# Mutating a minibinder against ribosomal protein bS16

The target was small ribosomal subunit protein bS16 from Oleidesulfovibrio alaskensis.

Target sequence: MAVKLRLTRMGNKKRAFYRIIAINSEARREGRPLDYIGYYNPMVDPAEVKIDTEKVQKWLERGAEPTDTVRALLKKNAQ

Starting binder sequence: DRELREEKKADAVFFRRLVRKYAKRGLSKKDLNRFIRMFEAALKEKDAEERHEKYVLTIVKFQDLAQ

Predicted structure:
């Protein structure tokens, strides 16, 4: 089972909000996230990012693969 | 479909606002054009999850340069 750390879009069409999730990479439209790791809100300035670093660490140790975007968000918020 | 067109329209409005903000904060013309090109490339992505990933990556990549 391959797990990916990726964004999923929330909110309505005019007020996008993103959750950061762990999901089975083969679970497409129908799959439920395995875990909720954080969120990204681009509609405020500065953009709001919240990440549960303990959850991220556990998923990474289990071999989860973050997307390029999640990696960028982690790098920015690891400190 | 109608929902997709409205979503892309709203995203375009939001990105145009970011262009104005980044220009005001001193982002170079070269970097502004790169930001715009990356947003436009993201709009072409047919897969919604990939498109949304690219939207956020574009913003994150240029946000610090616009300080």

All structures and binding outcomes here were computed, and none was checked by experiment.

## Mutant 1: E53V

Binder Glu53, on helix 3, lay against target Leu7 and Thr67 and hydrogen-bonded to Thr67, Thr69 and the Leu7 backbone. When E53V was introduced into the starting design, the first incumbent, predicted binding was greatly weakened.

The binder could no longer be placed on the target with confidence. Valine's short, nonpolar side chain cannot accept hydrogen bonds, so the mutation probably removed a polar anchor.

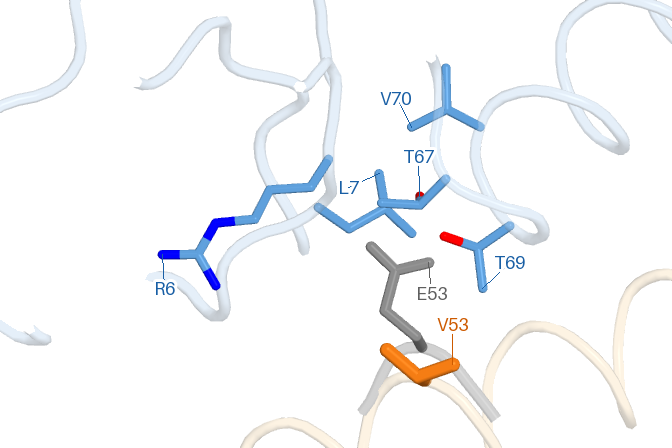
E53V beside target Arg6, Leu7, Thr67, Thr69 and Val70, with the old side chain gray, the new one orange and target residues blue. These views use one predicted model apiece and draw its polar contacts as dashes; the text goes by what most predictions agree on, which may be fewer bonds.

## Mutant 2: E7Y

E7Y replaced a glutamate on binder helix 1 that rested against target Arg9. Predicted affinity worsened, and the mutation was dropped.

The tyrosine leaned on target Lys13 instead. An aromatic ring beside a lysine was apparently a poor exchange for a negative charge beside an arginine.

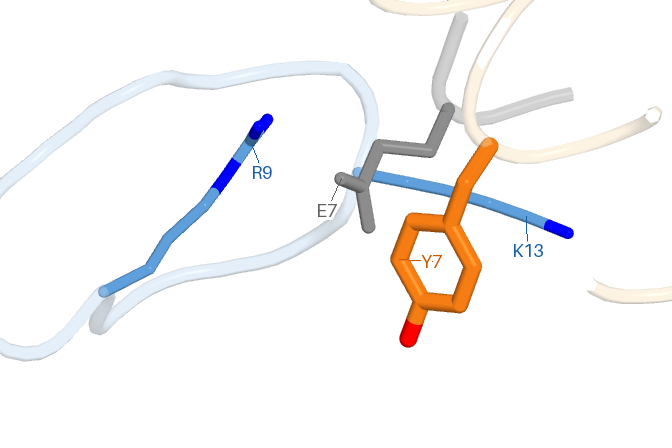
E7Y with target Arg9 and Lys13.

## Mutant 3: E6N, H52Y, I59W and Q63R

Binder Glu6 formed a salt bridge with target Lys13, and binder His52 lay against target Arg9 and Tyr18. The binder's Ile59 grazed target Tyr40 and Pro42, while its Gln63 hydrogen-bonded to target Lys76. Once all four mutations were introduced, the design became a weaker predicted binder and was set aside.

Tyr52 kept the histidine's partners, and Trp59 settled against target Tyr18, Tyr40 and Pro42. However, binder Asn6 had no lasting contact, Arg63 only skimmed the target, and Ala10 lost touch with target Lys14. The lost polar interactions may have outweighed the added packing, though no single mutation could be blamed.

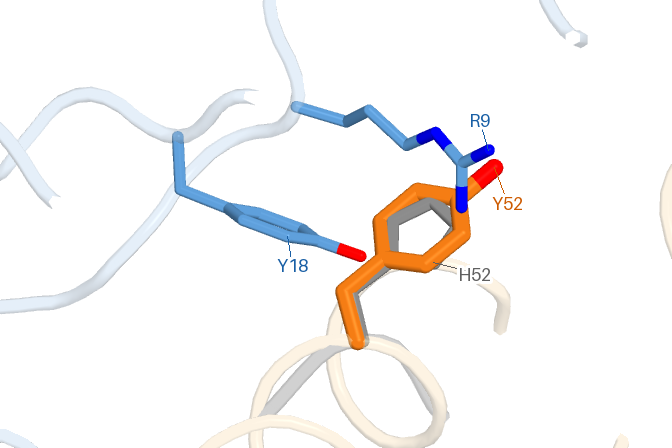
H52Y with target Arg9 and Tyr18.

## Mutant 4: A10L, K21M, E49K and E53D

Binder Ala10 touched target Lys14, binder Lys21 and Glu49 formed salt bridges with target Asp45 and Arg6 respectively, and binder Glu53 held its hydrogen-bond network. The variant mutated at all four sites was predicted to associate far less readily than the incumbent.

No reliable bound arrangement emerged. Aspartate keeps glutamate's charge but is one methylene shorter, so it may have fallen short of the network. Removing the charge at binder position 21, reversing it at 49 or adding bulk at 10 could also have contributed.

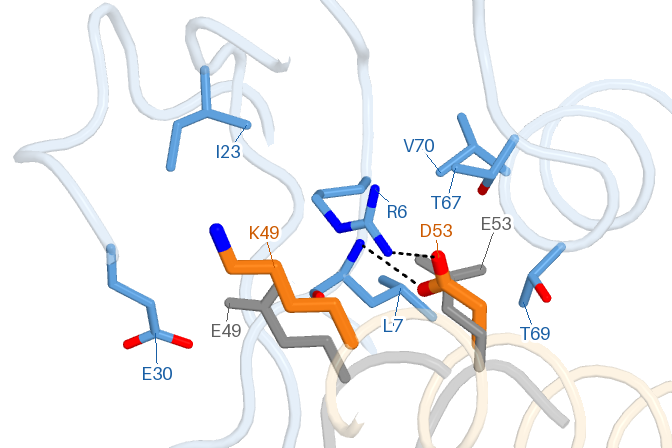
E53D and E49K among target residues including Arg6, Leu7, Glu30, Thr67 and Thr69.

## Mutant 5: E6R, A10Q, R25V and E53Q

Binder Glu6 and Ala10 met target Lys13 and Lys14, binder Arg25 paired with target Asp45, and binder Glu53 bonded to target Leu7, Thr67 and Thr69. With the four mutations in place, the binder was predicted to underperform the incumbent by a wide margin.

Its position on the target was again uncertain. Glutamine has glutamate's reach but lacks its charge and swaps an acceptor oxygen for a donor group. That could have disrupted the anchor, although the accompanying mutations, including an arginine placed near target Lys13, clouded the inference.

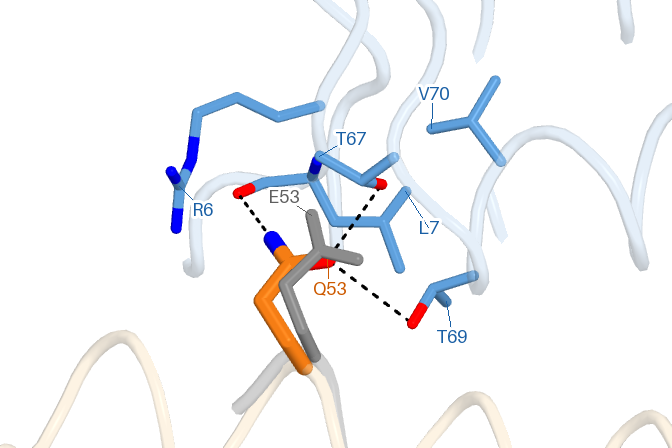
E53Q with target Arg6, Leu7, Thr67, Thr69 and Val70.

## Mutant 6: E7W

The incumbent was still the starting design, with its Glu7 against target Arg9. When E7W was introduced, modelled binding was weakened.

The tryptophan spread across target Arg9, Asn12 and Lys13, yet wider contact did not help. Since tyrosine had also lost here, the acid's attraction to this basic patch seemed more valuable than aromatic surface.

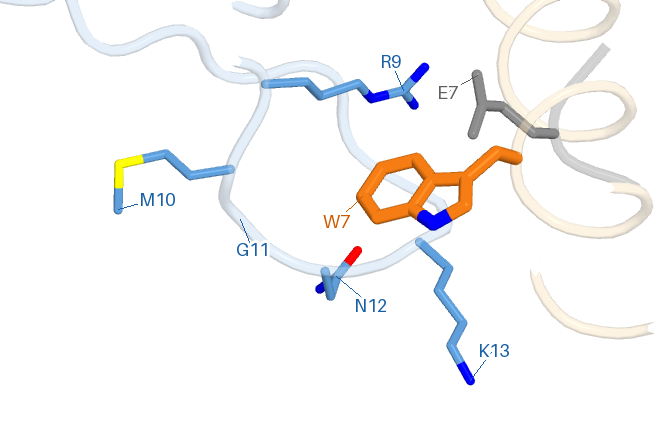
E7W beside the target stretch from Arg9 to Lys13.

## Mutant 7: K21R, H52T, Q63E and D64E

These mutations altered binder Lys21, paired with target Asp45; binder His52, against target Arg9 and Tyr18; and binder Gln63 and Asp64, both engaging target Lys76. Predicted affinity was roughly maintained, and the incumbent stayed.

Arg21 kept the salt bridge and added hydrogen bonds to the backbone of target Met43 and Val44. Meanwhile, Thr52 retained only target Tyr18, Glu63 sat near the like charge of target Asp45, and Glu64 had no stable partner. Gains and losses may have cancelled.

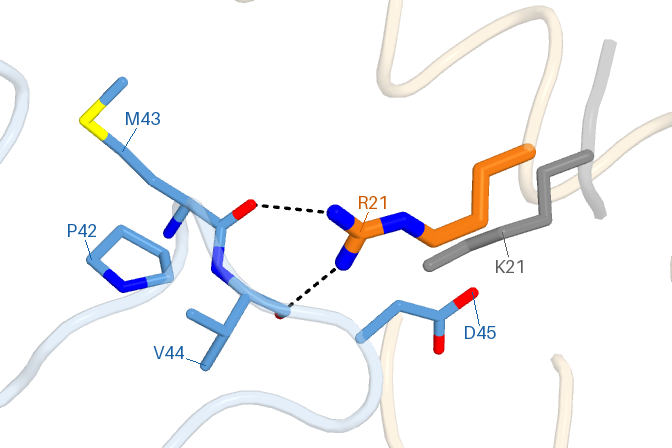
K21R with target Pro42, Met43, Val44 and Asp45.

## Mutant 8: D11E

Binder Asp11, on helix 1, formed a salt bridge with target Arg9. Once D11E was introduced, the design was expected to bind more weakly.

Glu11 found no consistent partner. Neighbouring contacts rearranged too: binder Glu7 left target Arg9, and binder Glu6 lost its salt bridge to target Lys13. New contacts, such as binder Phe14 against target Ala16, evidently did not compensate. Because the charge was unchanged, side-chain length was the likely problem.

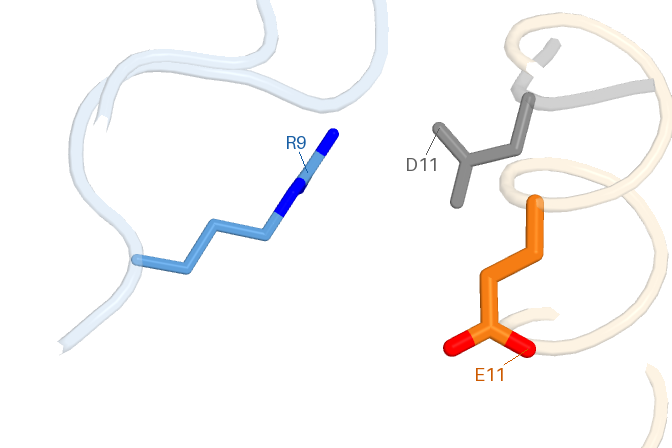
D11E with target Arg9.

## Mutant 9: E3Q

Glu3, near the binder's amino terminus, rested on target Lys13. With E3Q in place, the binder appeared to match the incumbent in predicted affinity, and the mutation was not kept.

Gln3 made no persistent contact, which suggested that this peripheral interaction contributed little in the starting design.

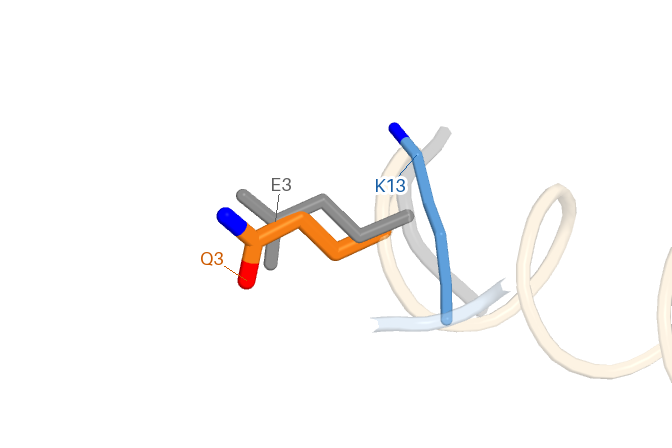
E3Q with target Lys13.

## Mutant 10: E49D, I59L, Q63E and D64E

All four sites lay on binder helix 3. Glu49 formed a salt bridge with target Arg6, Ile59 brushed target Tyr40 and Pro42, and Gln63 and Asp64 engaged target Lys76. When the mutations were introduced together, predicted binding improved, and this mutant became the incumbent.

Leu59 now sat against target Pro42, while Glu63 hydrogen-bonded to target Tyr40 and formed a salt bridge with target Lys76. Asp49 touched target Arg6 without a salt bridge, and Glu64 had no regular partner. Better packing at 59 and charge pairing at 63 were plausible reasons, but neither was isolated. Q63E and D64E had also appeared in mutant 7 with no net gain, so context probably mattered.

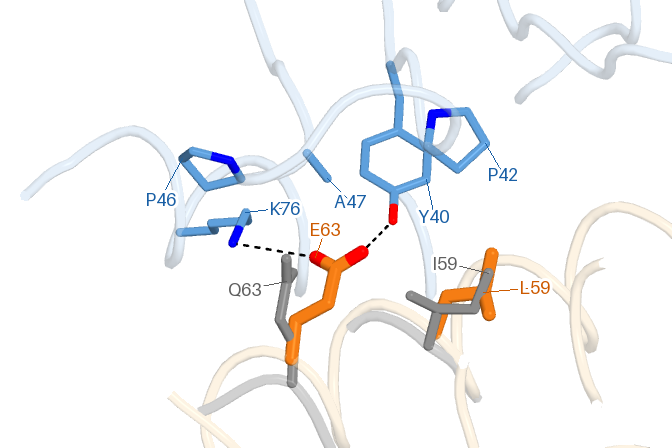
Q63E and I59L with target Tyr40, Pro42, Pro46, Ala47 and Lys76.

## Mutant 11: V56H

V56H replaced a valine on binder helix 3 that nestled among target Leu7, Tyr18, Tyr40 and Thr69. Computed affinity worsened sharply relative to the new incumbent.

The histidine lost touch with target Tyr40, and the binder shifted, breaking the salt bridges from its Glu7 to target Arg9 and its Lys21 to target Asp45. A larger, polar ring probably fitted this mostly hydrophobic pocket badly enough to disturb distant contacts.

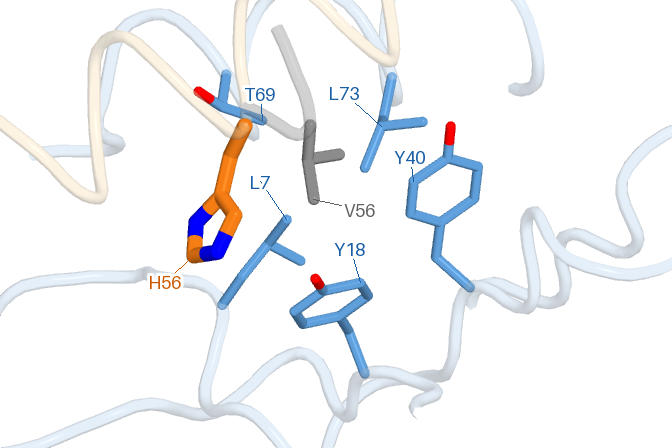
V56H with target Leu7, Tyr18, Tyr40, Thr69 and Leu73.

## Mutant 12: F62L

Binder Phe62, on helix 3, had no sustained contact with the target. Once F62L was introduced, the design became a tighter predicted binder. It took over as incumbent, retaining the mutations of mutant 10.

Leu62 did not engage the target either. Elsewhere, binder Glu64 gained a salt bridge with target Lys75, and binder Asp49 lost its packing against target Arg6. The smaller side chain may have let the helix settle differently, but direct contacts did not explain the gain.

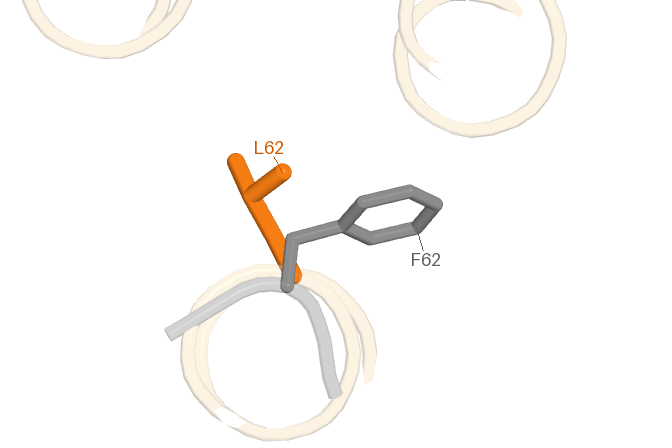
F62L, with no target residue near enough to be drawn.

## Mutant 13: K21R

Binder Lys21 formed a salt bridge with Asp45 in a target loop. The K21R variant was predicted to associate about as readily as the incumbent and was not adopted.

Arginine preserved the bridge and added some packing against the same aspartate. Either positive side chain seemed adequate here.

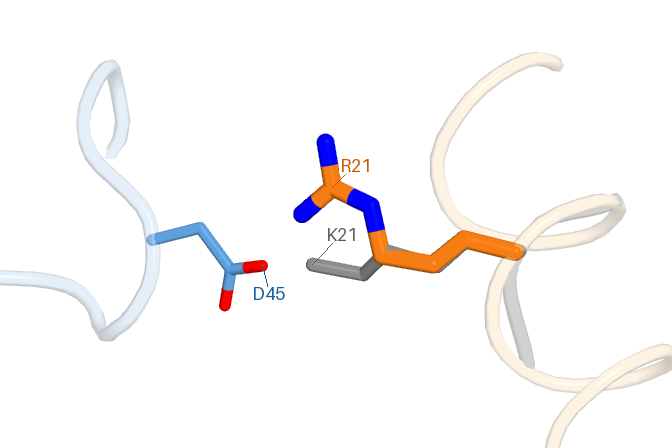
K21R with target Asp45.

## Mutant 14: V56W

Binder Val56 still occupied the pocket lined by target Leu7, Tyr18, Tyr40 and Thr69. With V56W in place, the binder fell far below the incumbent in predicted binding.

No trustworthy complex was obtained. Tryptophan is hydrophobic but much larger than valine, so together with the histidine result it pointed to a tight limit on size.

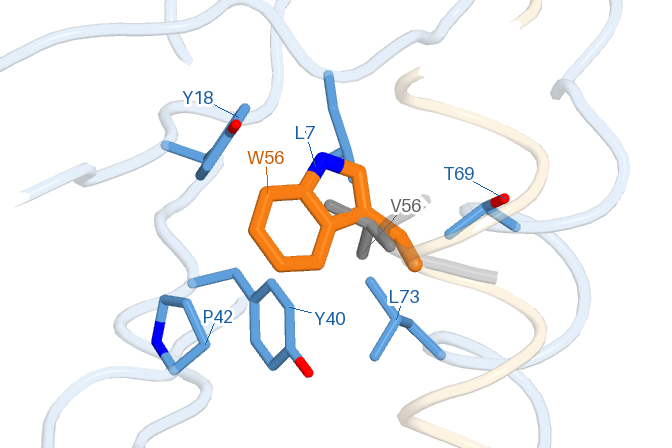
V56W with target Leu7, Tyr18, Tyr40, Pro42, Thr69 and Leu73.

## Mutant 15: E63W

Binder Glu63 formed a salt bridge with target Lys76. When E63W was introduced, predicted binding was left essentially unchanged, and the incumbent remained.

The tryptophan lay across target Tyr40, Ala47, Val49 and Lys76. Binder Asp47 gained a salt bridge with target Arg29, while binder Glu64 lost its bridge to target Lys75. This site apparently had room for bulk, with packing making up for lost charge pairing.

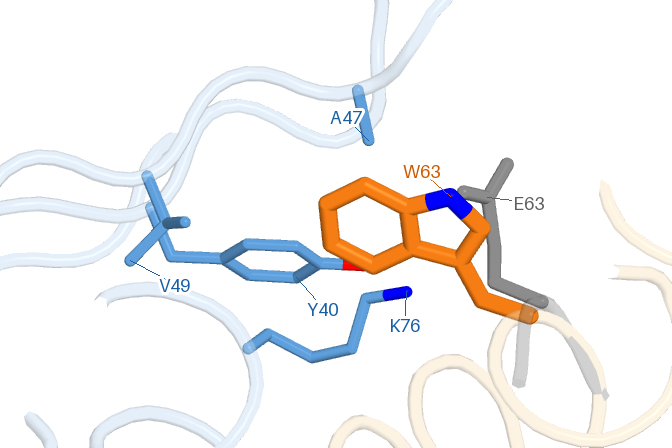
E63W with target Tyr40, Ala47, Val49 and Lys76.

## Mutant 16: L59K

L59K replaced the binder leucine that rested on target Pro42. Predicted affinity dropped steeply.

The lysine still touched that proline and even hydrogen-bonded to target Tyr40, but binder Glu64 lost its bridge to target Lys75. The contacts alone hardly explained so large a fall. One possibility was the cost of stripping water from a charged group in a largely nonpolar spot.

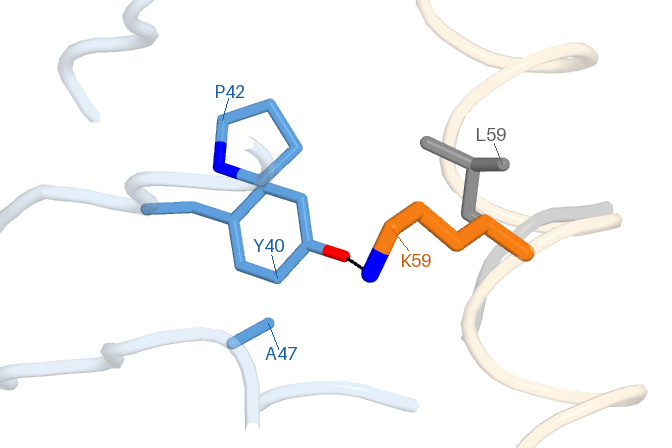
L59K with target Tyr40, Pro42 and Ala47.

## Mutant 17: E3R, R25K, D49N and E63K

In the incumbent, binder Glu3, Arg25, Asp49 and Glu63 formed salt bridges with target Lys13, Asp45, Arg6 and Lys76 respectively. Once the four mutations were introduced, the design became a weaker binder in the prediction and was discarded.

Those bridges all disappeared. On the binder, Arg3 and Lys25 had no stable partners and Lys63 only grazed target Ala47, although Asn49 hydrogen-bonded to target Arg6. Making the binder more positive opposite basic residues probably hurt, but the individual effects could not be separated.

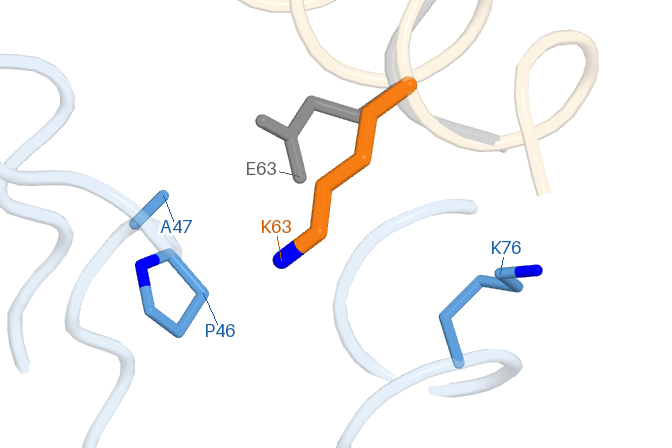
E63K with target Pro46, Ala47 and Lys76.

## The final design

The best design overall was mutant 12, which carried E49D, I59L, F62L, Q63E and D64E. Its predicted binding was far better than that of the starting design, and its interface was modelled with confidence.

Final binder sequence: DRELREEKKADAVFFRRLVRKYAKRGLSKKDLNRFIRMFEAALKEKDADERHEKYVLTLVKLEELAQ

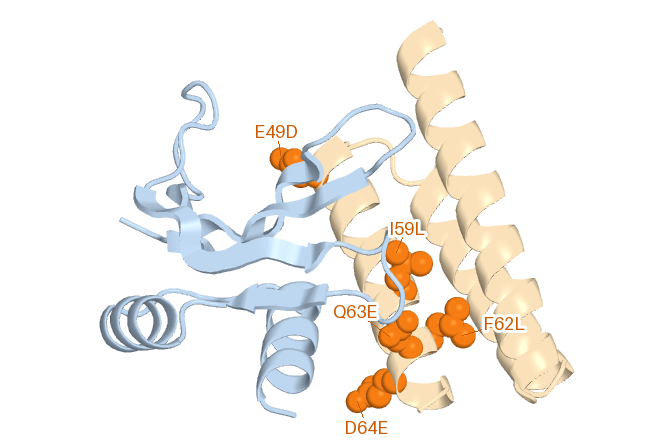
The whole final complex, with the target pale blue, the binder pale orange and the mutated side chains as orange spheres.

## What the target wanted from a binder

The predictions favored a closely fitted core on binder helix 3. Val56 supplied a small hydrophobic side chain for the pocket among target Leu7, Tyr18, Tyr40 and Thr69. Binder Glu53 hydrogen-bonded to target Leu7, Thr67 and Thr69, and every mutant lacking it fared far worse, although only valine was tested alone. Leucine was favored at binder position 59, against target Pro42, and over phenylalanine at 62, outside the direct contacts. Binder Phe14, Leu57 and Val60 added nonpolar packing but were never varied.

Around that core, the predictions favored complementary charges: binder Glu7 and the short Asp11 for target Arg9, and lysine or arginine at binder position 21 for target Asp45. The final binder also paired its Arg25 with that aspartate and its acids at 49, 63 and 64 with target Arg6, Lys76 and Lys75, though tryptophan served about as well at 63.

The changes to avoid, on these predictions, were replacing binder Glu53, enlarging position 56, putting lysine at 59, trading Glu7 for an aromatic residue and lengthening Asp11. Positive side chains facing the target's basic residues also looked unfavorable, though that evidence came only from combined mutations.